# Mutating a minibinder against Gas vesicle protein K

A methionine, lying between a stretch of leucines and valines and a cluster of arginines, marks the mostly helical binding site on bacterial Gas vesicle protein K. All structures and binding changes here are computed, and none is confirmed by measurement.

Target: MTARPVRRIETDPEQVERDLVKLVLTLVELIRQLMERQAIRRAEGGDLADEQIEQIGLALMRLEEAMQKLQDHFGLDQADLNLDLGPLGTLLPETG

Starting binder: MSEIEKEEKELEKMIKKIKKIAKILIEIENEPKEIPSEYLIELNNLSQELVDAVNNGKSFLEILKIILKILNVLEKIVEERKKEKQ

Predicted structure:
């Protein structure tokens, strides 16, 4: 009887962290795209004030900047983000 | 031992929830309608909170907690759309 308490999380902390960062960056990009589309729809005649729409635009620019900082901090580049959406590739159903 | 196990358990829970975000985003995009403005504003506030966390050098765990708040908003959007179909 062998106790196997570790799923290699503790032995590979840098790999777990890199996988999580890739996942987060991918999800944030998807969220950013959703917000961008929603803001554009409202800029042409929605219920939000121009100032609110401008604040959303600024937040999207800052979000893109923050994503780059996080990417640089963990030594990732654009290839890491575009490479099949890594962990998300297996979570997304294919429609075909 | 207890501290390491607690962190591992919390991380596993967060990963499961974060993977759920992708499914919810796909579901929202499947019907490209306007989302309620209150949720767009809430998403904007949370993204600013995320930017601040990154710029202030907050831990990655703190960043993940903000992502989970975003998940809650996305879940509300899907629930509102399901109620409209009824």
């Amino acid at each position: 009887m062998t106790a196997r308490p570790v799923r290699r999380i503790e032995t590979d902390p840098e790999q777990v962290e890199r996988d999580l960062v890739k996942l987060v960056l991918t999800l944030v990009e998807l969220i950013r795209q959703l917000m961008e589309r929603q803001a554009i729809r409202r800029a042409e005649g929605g219920d939000l004030a121009d100032e609110q729409i401008e604040q959303i635009g600024l937040a999207l620019m800052r979000l893109e900047e923050a994503m780059q900082k996080l990417q640089d901090h963990f030594g990732l580049d654009q290839a890491d983000l575009n490479l099949d959406l890594g962990p998300l590739g297996t979570l997304l159903p294919e429609t075909g | 031992m207890s501290e390491i196990e607690k962190e591992e358990k919390e991380l596993e829970k967060m990963i499961k929830k974060i993977k759920k975000i992708a499914k919810i985003l796909i579901e929202i995009e499947n019907e490209p309608k306007e989302i309620p403005s209150e949720y767009l504003i809430e998403l904007n506030n949370l993204s600013q909170e995320l930017v601040d966390a990154v710029n202030n050098g907050k831990s990655f765990l703190e960043i993940l907690k903000i992502i989970l708040k975003i998940l809650n908003v996305l879940e509300k959007i899907v629930e509102e759309r399901k109620k409209e179909k009824q």

The binder has 86 residues in three helices. Each mutant is compared with the parent sequence, the best design up to that point, and every mutation is in the binder.

1. For the Leu25→Phe, Glu34→His, Leu43→Arg mutant, we would expect much weaker binding than the parent's. No reliable complex emerges. In the parent, Leu25 rests on target Leu30 and Ile31, and Leu43 on target Met35, so added bulk and charge may disturb this nonpolar patch.

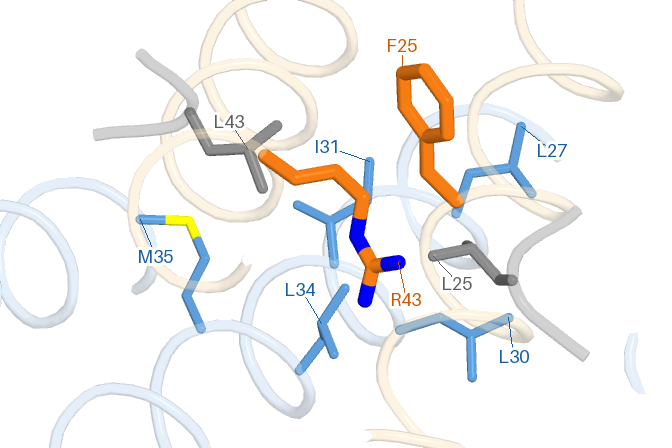
Leu25→Phe and Leu43→Arg on the parent's pose near target Leu30, Ile31 and Met35, with old side chains gray, new ones orange and target residues blue. The close-ups each come from a single predicted structure, whose polar contacts are dashed; the text goes by what most predictions agree on, which may be fewer bonds.

2. Modelling Glu34→Lys, Asn44→Asp and Val54→Ala suggests far poorer binding. The placement is again uncertain. Lysine brings positive charge toward target Arg41 and Arg42, aspartate puts a charge where asparagine met target Met35 and Ile56, and alanine shortens a contact with target Ala66. Any could contribute.

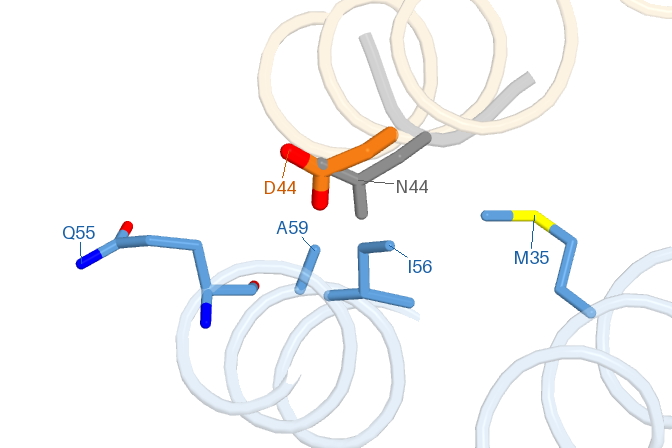
Asn44→Asp beside target Met35, Ile56 and Ala59.

3. With Glu34→Asp, Ile41→Leu and Gln48→Ile in place, the binder is predicted to outbind its parent. Loop residue 34, previously marginal, forms salt bridges with target Arg41 and Arg42, despite the nearby target Asp47. On the second helix, Leu41 gains packing against target Gln55 and Ile56, while residue 48 moves from target Ala59 to Arg62 and Leu63. Charge pairing and nonpolar burial may both help, and this mutant becomes the parent sequence.

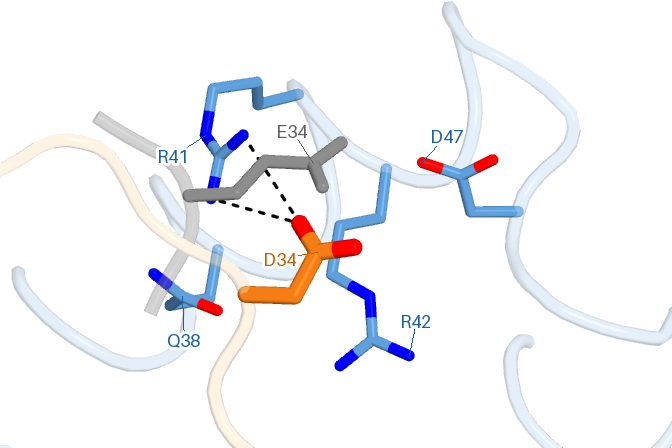
Glu34→Asp among target Arg41, Arg42 and Asp47.

4. The Glu8→Val, Leu40→Val, Arg81→Asn mutant is dropped, with weaker predicted binding. Valine at 40 keeps target Gln38 but no longer reaches Met35, and the backbone hydrogen bond from binder Lys33 to target Gln38 disappears. Positions 8 and 81 have little or no contact, making the shorter residue 40 the likeliest cause.

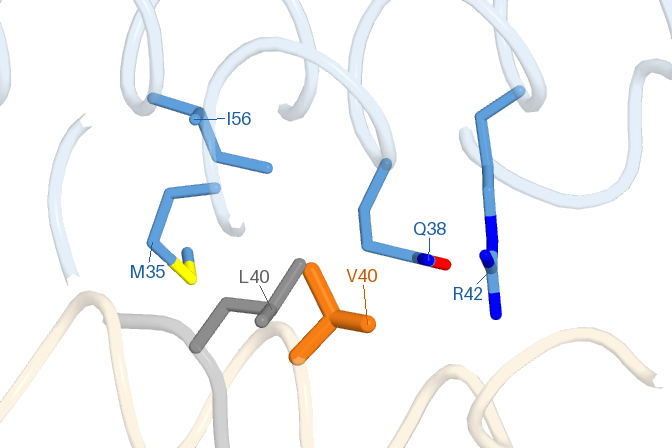
Leu40→Val near target Met35 and Gln38.

5. For Lys19→Trp with Ile35→Trp, we would expect binding about on par with the parent, which is retained. Trp19 gains target Leu23 and Leu92, and Trp35 adds target Met35 while preserving its backbone hydrogen bonds to target Gln38 and Arg42. Packing lost at binder Ile18, Asp34 and Asn44 may offset these gains.

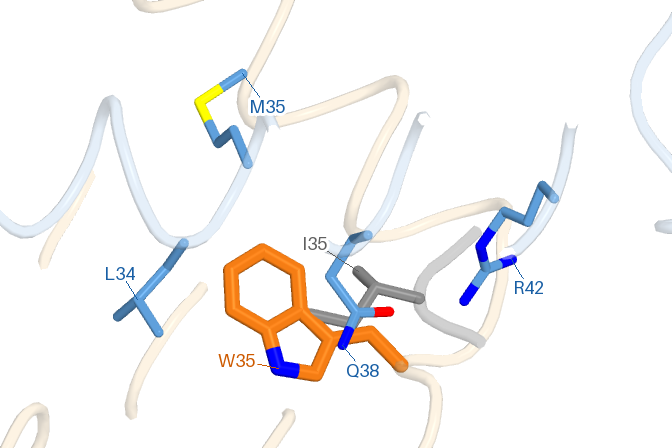
Ile35→Trp beside target Leu34, Met35, Gln38 and Arg42.

6. Calculations on Leu25→Val, Glu29→Ile and Val54→Glu suggest much poorer binding. Residue 25 loses target Ile31, and residue 29 gives up its salt bridge to target Arg37. Valine at 54 lay against target Val21, Val24 and Leu70; glutamate keeps only Leu70, and its charge probably suits that greasy surface badly.

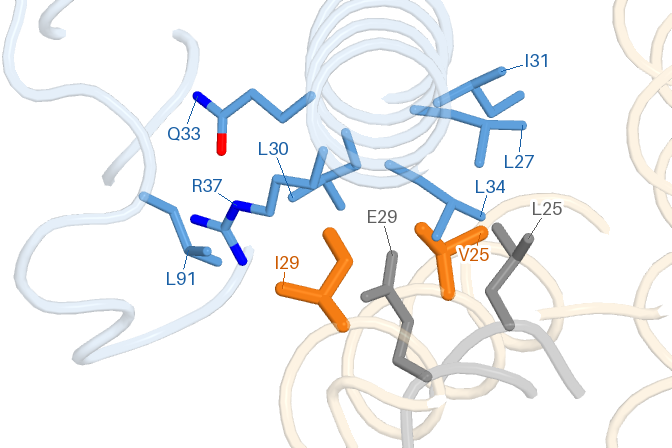
Glu29→Ile and Leu25→Val near target Leu30, Ile31, Leu34 and Arg37.

7. With Lys33→Gln and Asp34→Gly, the binder is predicted to underperform its parent. The loop loses both residue 33's backbone hydrogen bonds to target Gln38 and Arg41 and residue 34's salt bridges. Glycine removes the charge and may also loosen the backbone.

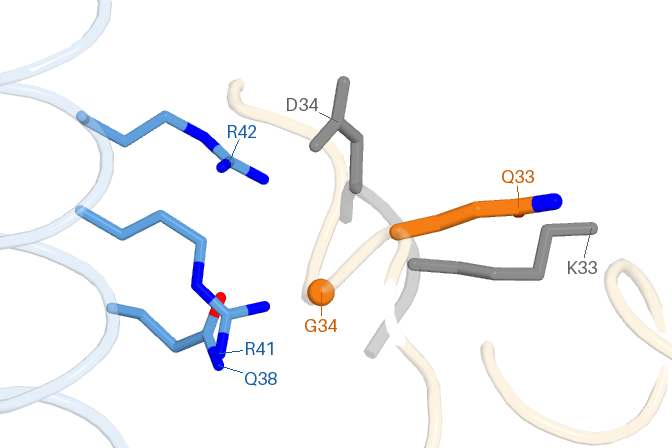
Asp34→Gly and Lys33→Gln, with the parent laid onto the mutant's pose, beside target Gln38, Arg41 and Arg42.

8. The Pro32→Ala, Leu41→Tyr mutant is set aside, as its modelled binding is far worse. Tyrosine only grazes target Gln52, abandoning leucine's packing on target Gln55 and Ile56. Residue 32 remains marginal, though losing proline could make the loop more flexible.

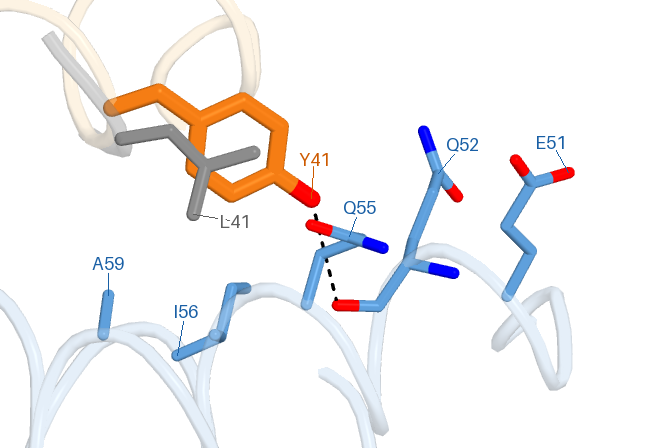
Leu41→Tyr near target Gln52, Gln55 and Ile56.

9. For Glu29→Asp with Val54→Asp, we would expect much weaker binding. Asp29 preserves the contact with target Leu34 and the salt bridge to Arg37, whereas Asp54 loses target Val24 and Leu70. As with glutamate earlier, an acid in this nonpolar patch is the probable liability.

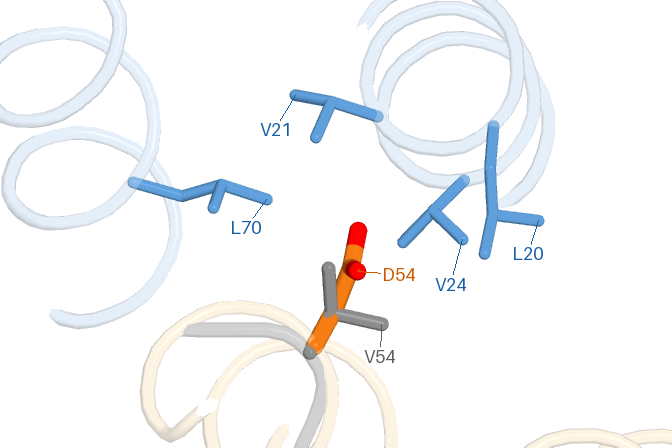
Val54→Asp facing target Val21, Val24 and Leu70.

10. Modelling Leu40→Asn, Ser47→Val and Val51→Phe points to far poorer binding. No dependable pose is found. In the parent, Ser47 and Val51 both meet target Val28, and Val51 also touches target Ala66, Met67 and Leu70. Larger residues may crowd this groove, while asparagine removes leucine's nonpolar cover of target Met35.

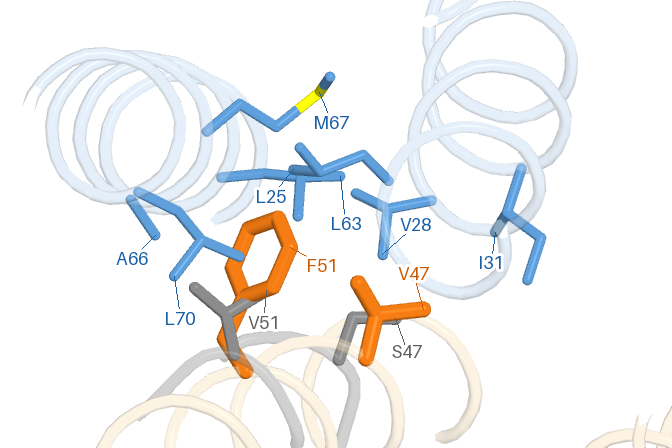
Val51→Phe and Ser47→Val near target Val28, Leu63, Ala66 and Met67.

11. With Leu25→Ile and Val51→Ala in place, the binder appears in the model to bind less well than its parent. Ile25 retains target Leu30 and Ile31, but Ala51 leaves the groove for target Arg62 and Leu63. A new salt bridge from binder Asp52 to target Arg62 seemingly cannot compensate.

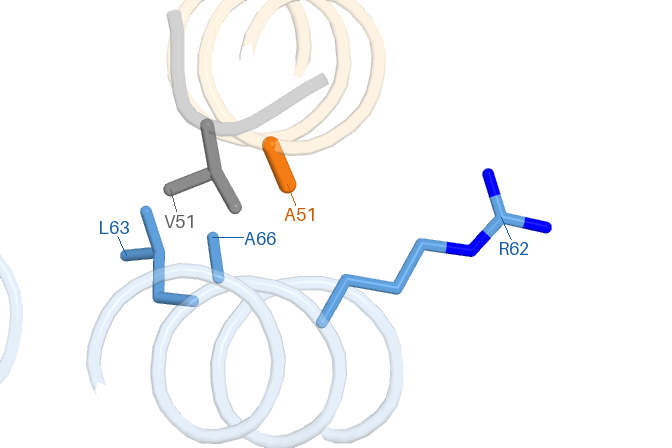
Val51→Ala, with the parent laid onto the mutant's pose, near target Arg62, Leu63 and Ala66.

12. The Ala22→Phe, Ile35→Glu, Leu43→Lys mutant is discarded, with far weaker predicted binding. Its pose cannot be trusted, so explanations are tentative. Phenylalanine may not fit where alanine meets target Leu88, glutamate replaces nonpolar packing on target Leu34, and lysine brings charge near target Ile31.

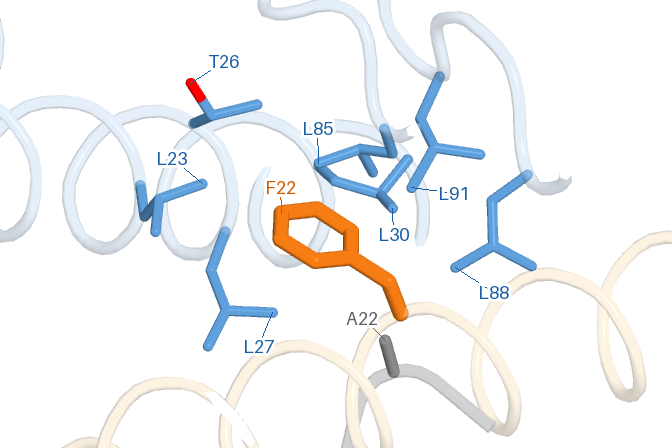
Ala22→Phe near target Leu23, Leu27 and Leu88.

13. For Leu40→Tyr with Ser47→Asp, we would expect much weaker binding. Tyr40 actually extends its packing to target Ala39, Arg42 and Ile56 and hydrogen-bonds to the Met35 backbone, so contacts alone do not explain the result. Binder Asp47, which trades target Val28 for Met35 and stays against Leu63, may pay heavily for burying its charge.

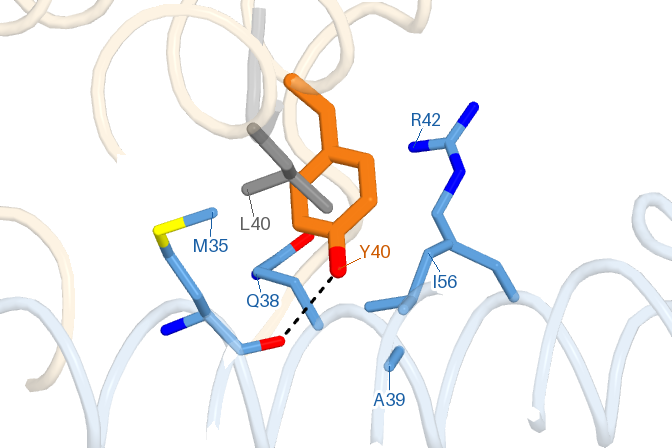
Leu40→Tyr among target Met35, Gln38, Ala39, Arg42 and Ile56.

14. Calculations on Ile4→Val, Ile21→Phe and Leu41→Ala suggest much poorer binding. The binder shifts on the target. Phe21 adds target Ile31 to its Leu27 contact, but Ala41 loses target Gln55 and Ile56, and the already peripheral residue 4 disengages. Either the ring's bulk or the missing leucine could drive the shift.

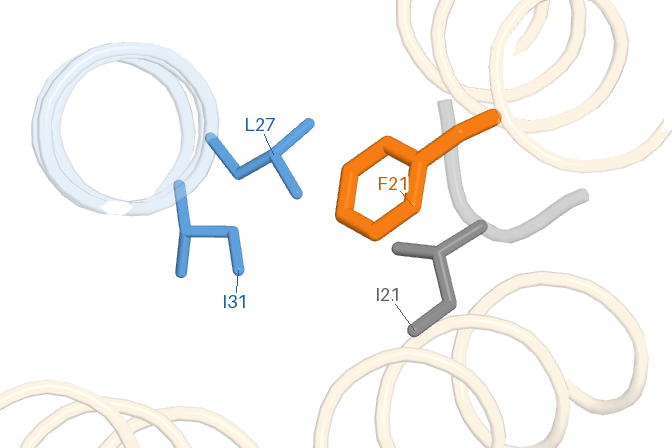
Ile21→Phe beside target Leu27 and Ile31.

15. With Leu40→Ser, Leu41→Thr and Leu50→Trp, the binder is predicted to fall far short of its parent. Ser40 merely brushes target Met35, and Thr41 makes no lasting contact. Trp50 spreads from target Val24 onto Leu27 and Val28, but binder Ile70 loses target Ile31. The ring apparently cannot make up for the lost leucines.

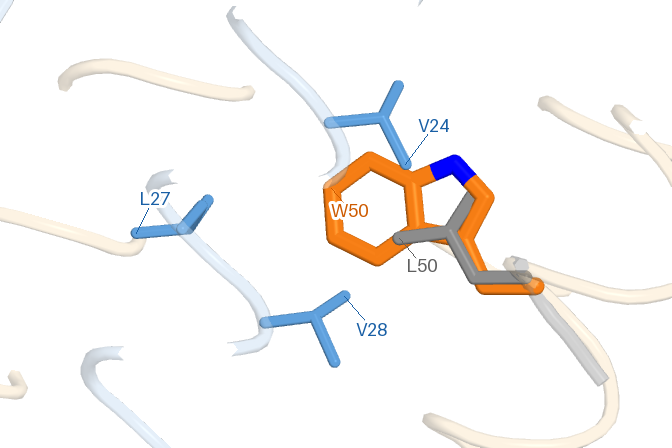
Leu50→Trp against target Val24, Leu27 and Val28.

16. The Ile4→Ala, Glu29→Arg, Asp34→Glu mutant brings no clear predicted gain or loss, and the parent stays. Ala4 loses only a slight contact, Arg29 touches target Arg37 without the former salt bridge, and Glu34 pairs with target Arg42 but not Arg41. These particular charge pairs therefore seem dispensable while residue 34 remains acidic.

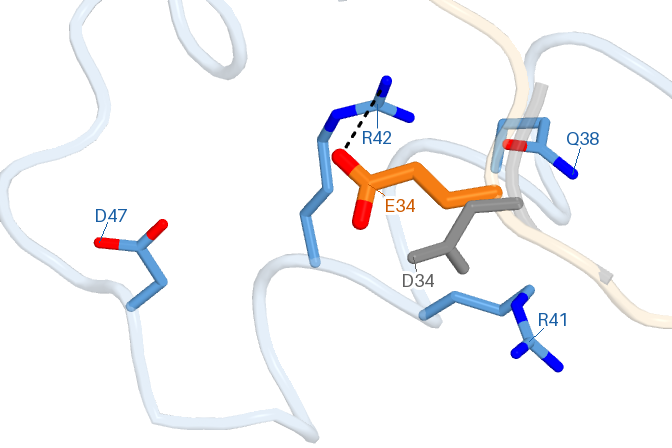
Asp34→Glu near target Arg41, Arg42 and Asp47.

17. For Ile35→Val with Val51→Leu, we would expect stronger binding than the parent's. Val35 releases target Leu34 but keeps its backbone hydrogen bonds. Leu51 holds target Val28, Ala66 and Met67 while losing Leu70. Binder Leu40 gains target Leu34 and binder Ile48 gains target Ala66, although the first helix loses some packing. Leucine may seat the second helix better, but neither mutation is tested alone. This mutant becomes the parent sequence.

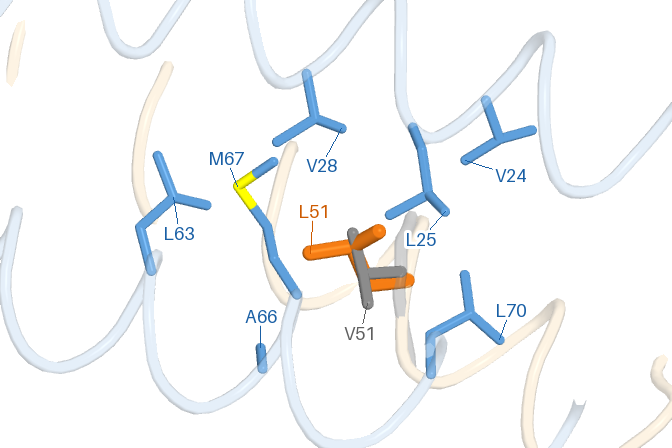
Val51→Leu among target Val28, Ala66, Met67 and Leu70.

18. Modelling Glu7→Tyr with Leu51→Tyr suggests far poorer binding. Tyr7 hardly reaches the target, while Tyr51 leaves the groove to lie on target Arg62 and hydrogen-bond with Glu65. The binder shifts, and backbone hydrogen bonds involving target Arg41 and Ala59 break. As with phenylalanine, the ring is probably too large for the groove.

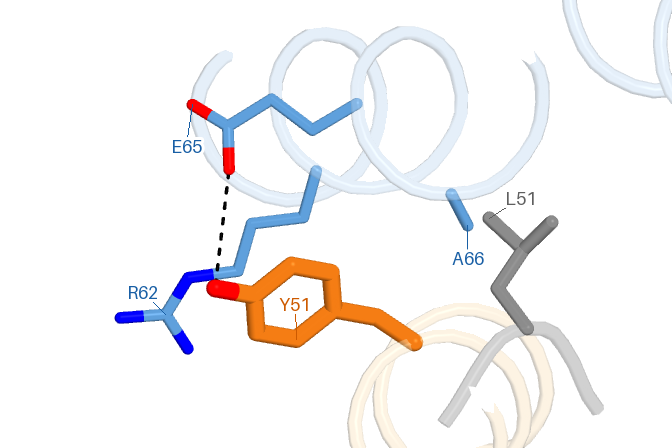
Leu51→Tyr, with the parent laid onto the mutant's pose, near target Arg62, Glu65 and Ala66.

The best design is mutant 17, which carries Glu34→Asp, Ile35→Val, Ile41→Leu, Gln48→Ile and Val51→Leu. It has a confidently modelled interface and is predicted to bind better than the starting sequence.

Final binder: MSEIEKEEKELEKMIKKIKKIAKILIEIENEPKDVPSEYLLELNNLSIELLDAVNNGKSFLEILKIILKILNVLEKIVEERKKEKQ

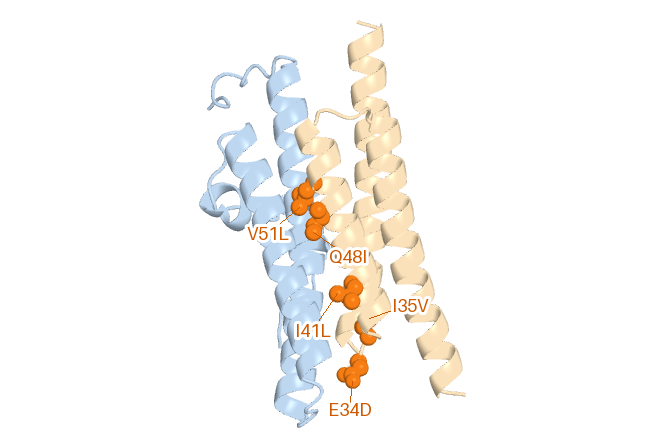
The final complex, with the target pale blue, the binder pale orange and side chains that differ from the start shown as orange spheres.

The predictions favor medium-sized aliphatic side chains along the binder's second helix: Leu40 on target Met35, Ile48 on target Arg62 and Leu63, Leu51 between target Val28, Ala66 and Met67, and Val54 on target Val21, Val24 and Leu70. Leucine is also favored at 41, although it makes no steady contact in the final model. On the first helix, Ile18, Ile21 and Leu25 cover target Leu23, Leu27, Leu30 and Leu34.

In the loop, the models favor an acid at 34 facing target Arg41 or Arg42, and backbone hydrogen bonds from residues 32, 33 and 35 to target Gln38, Arg41 and Arg42. Position 35 accommodates valine, isoleucine or tryptophan. Since the mutations come in groups, the warnings are inferences: avoid charge at 43, 47 and 54, alanine or aromatic rings at 51, and shorter or polar replacements at 40 and 41.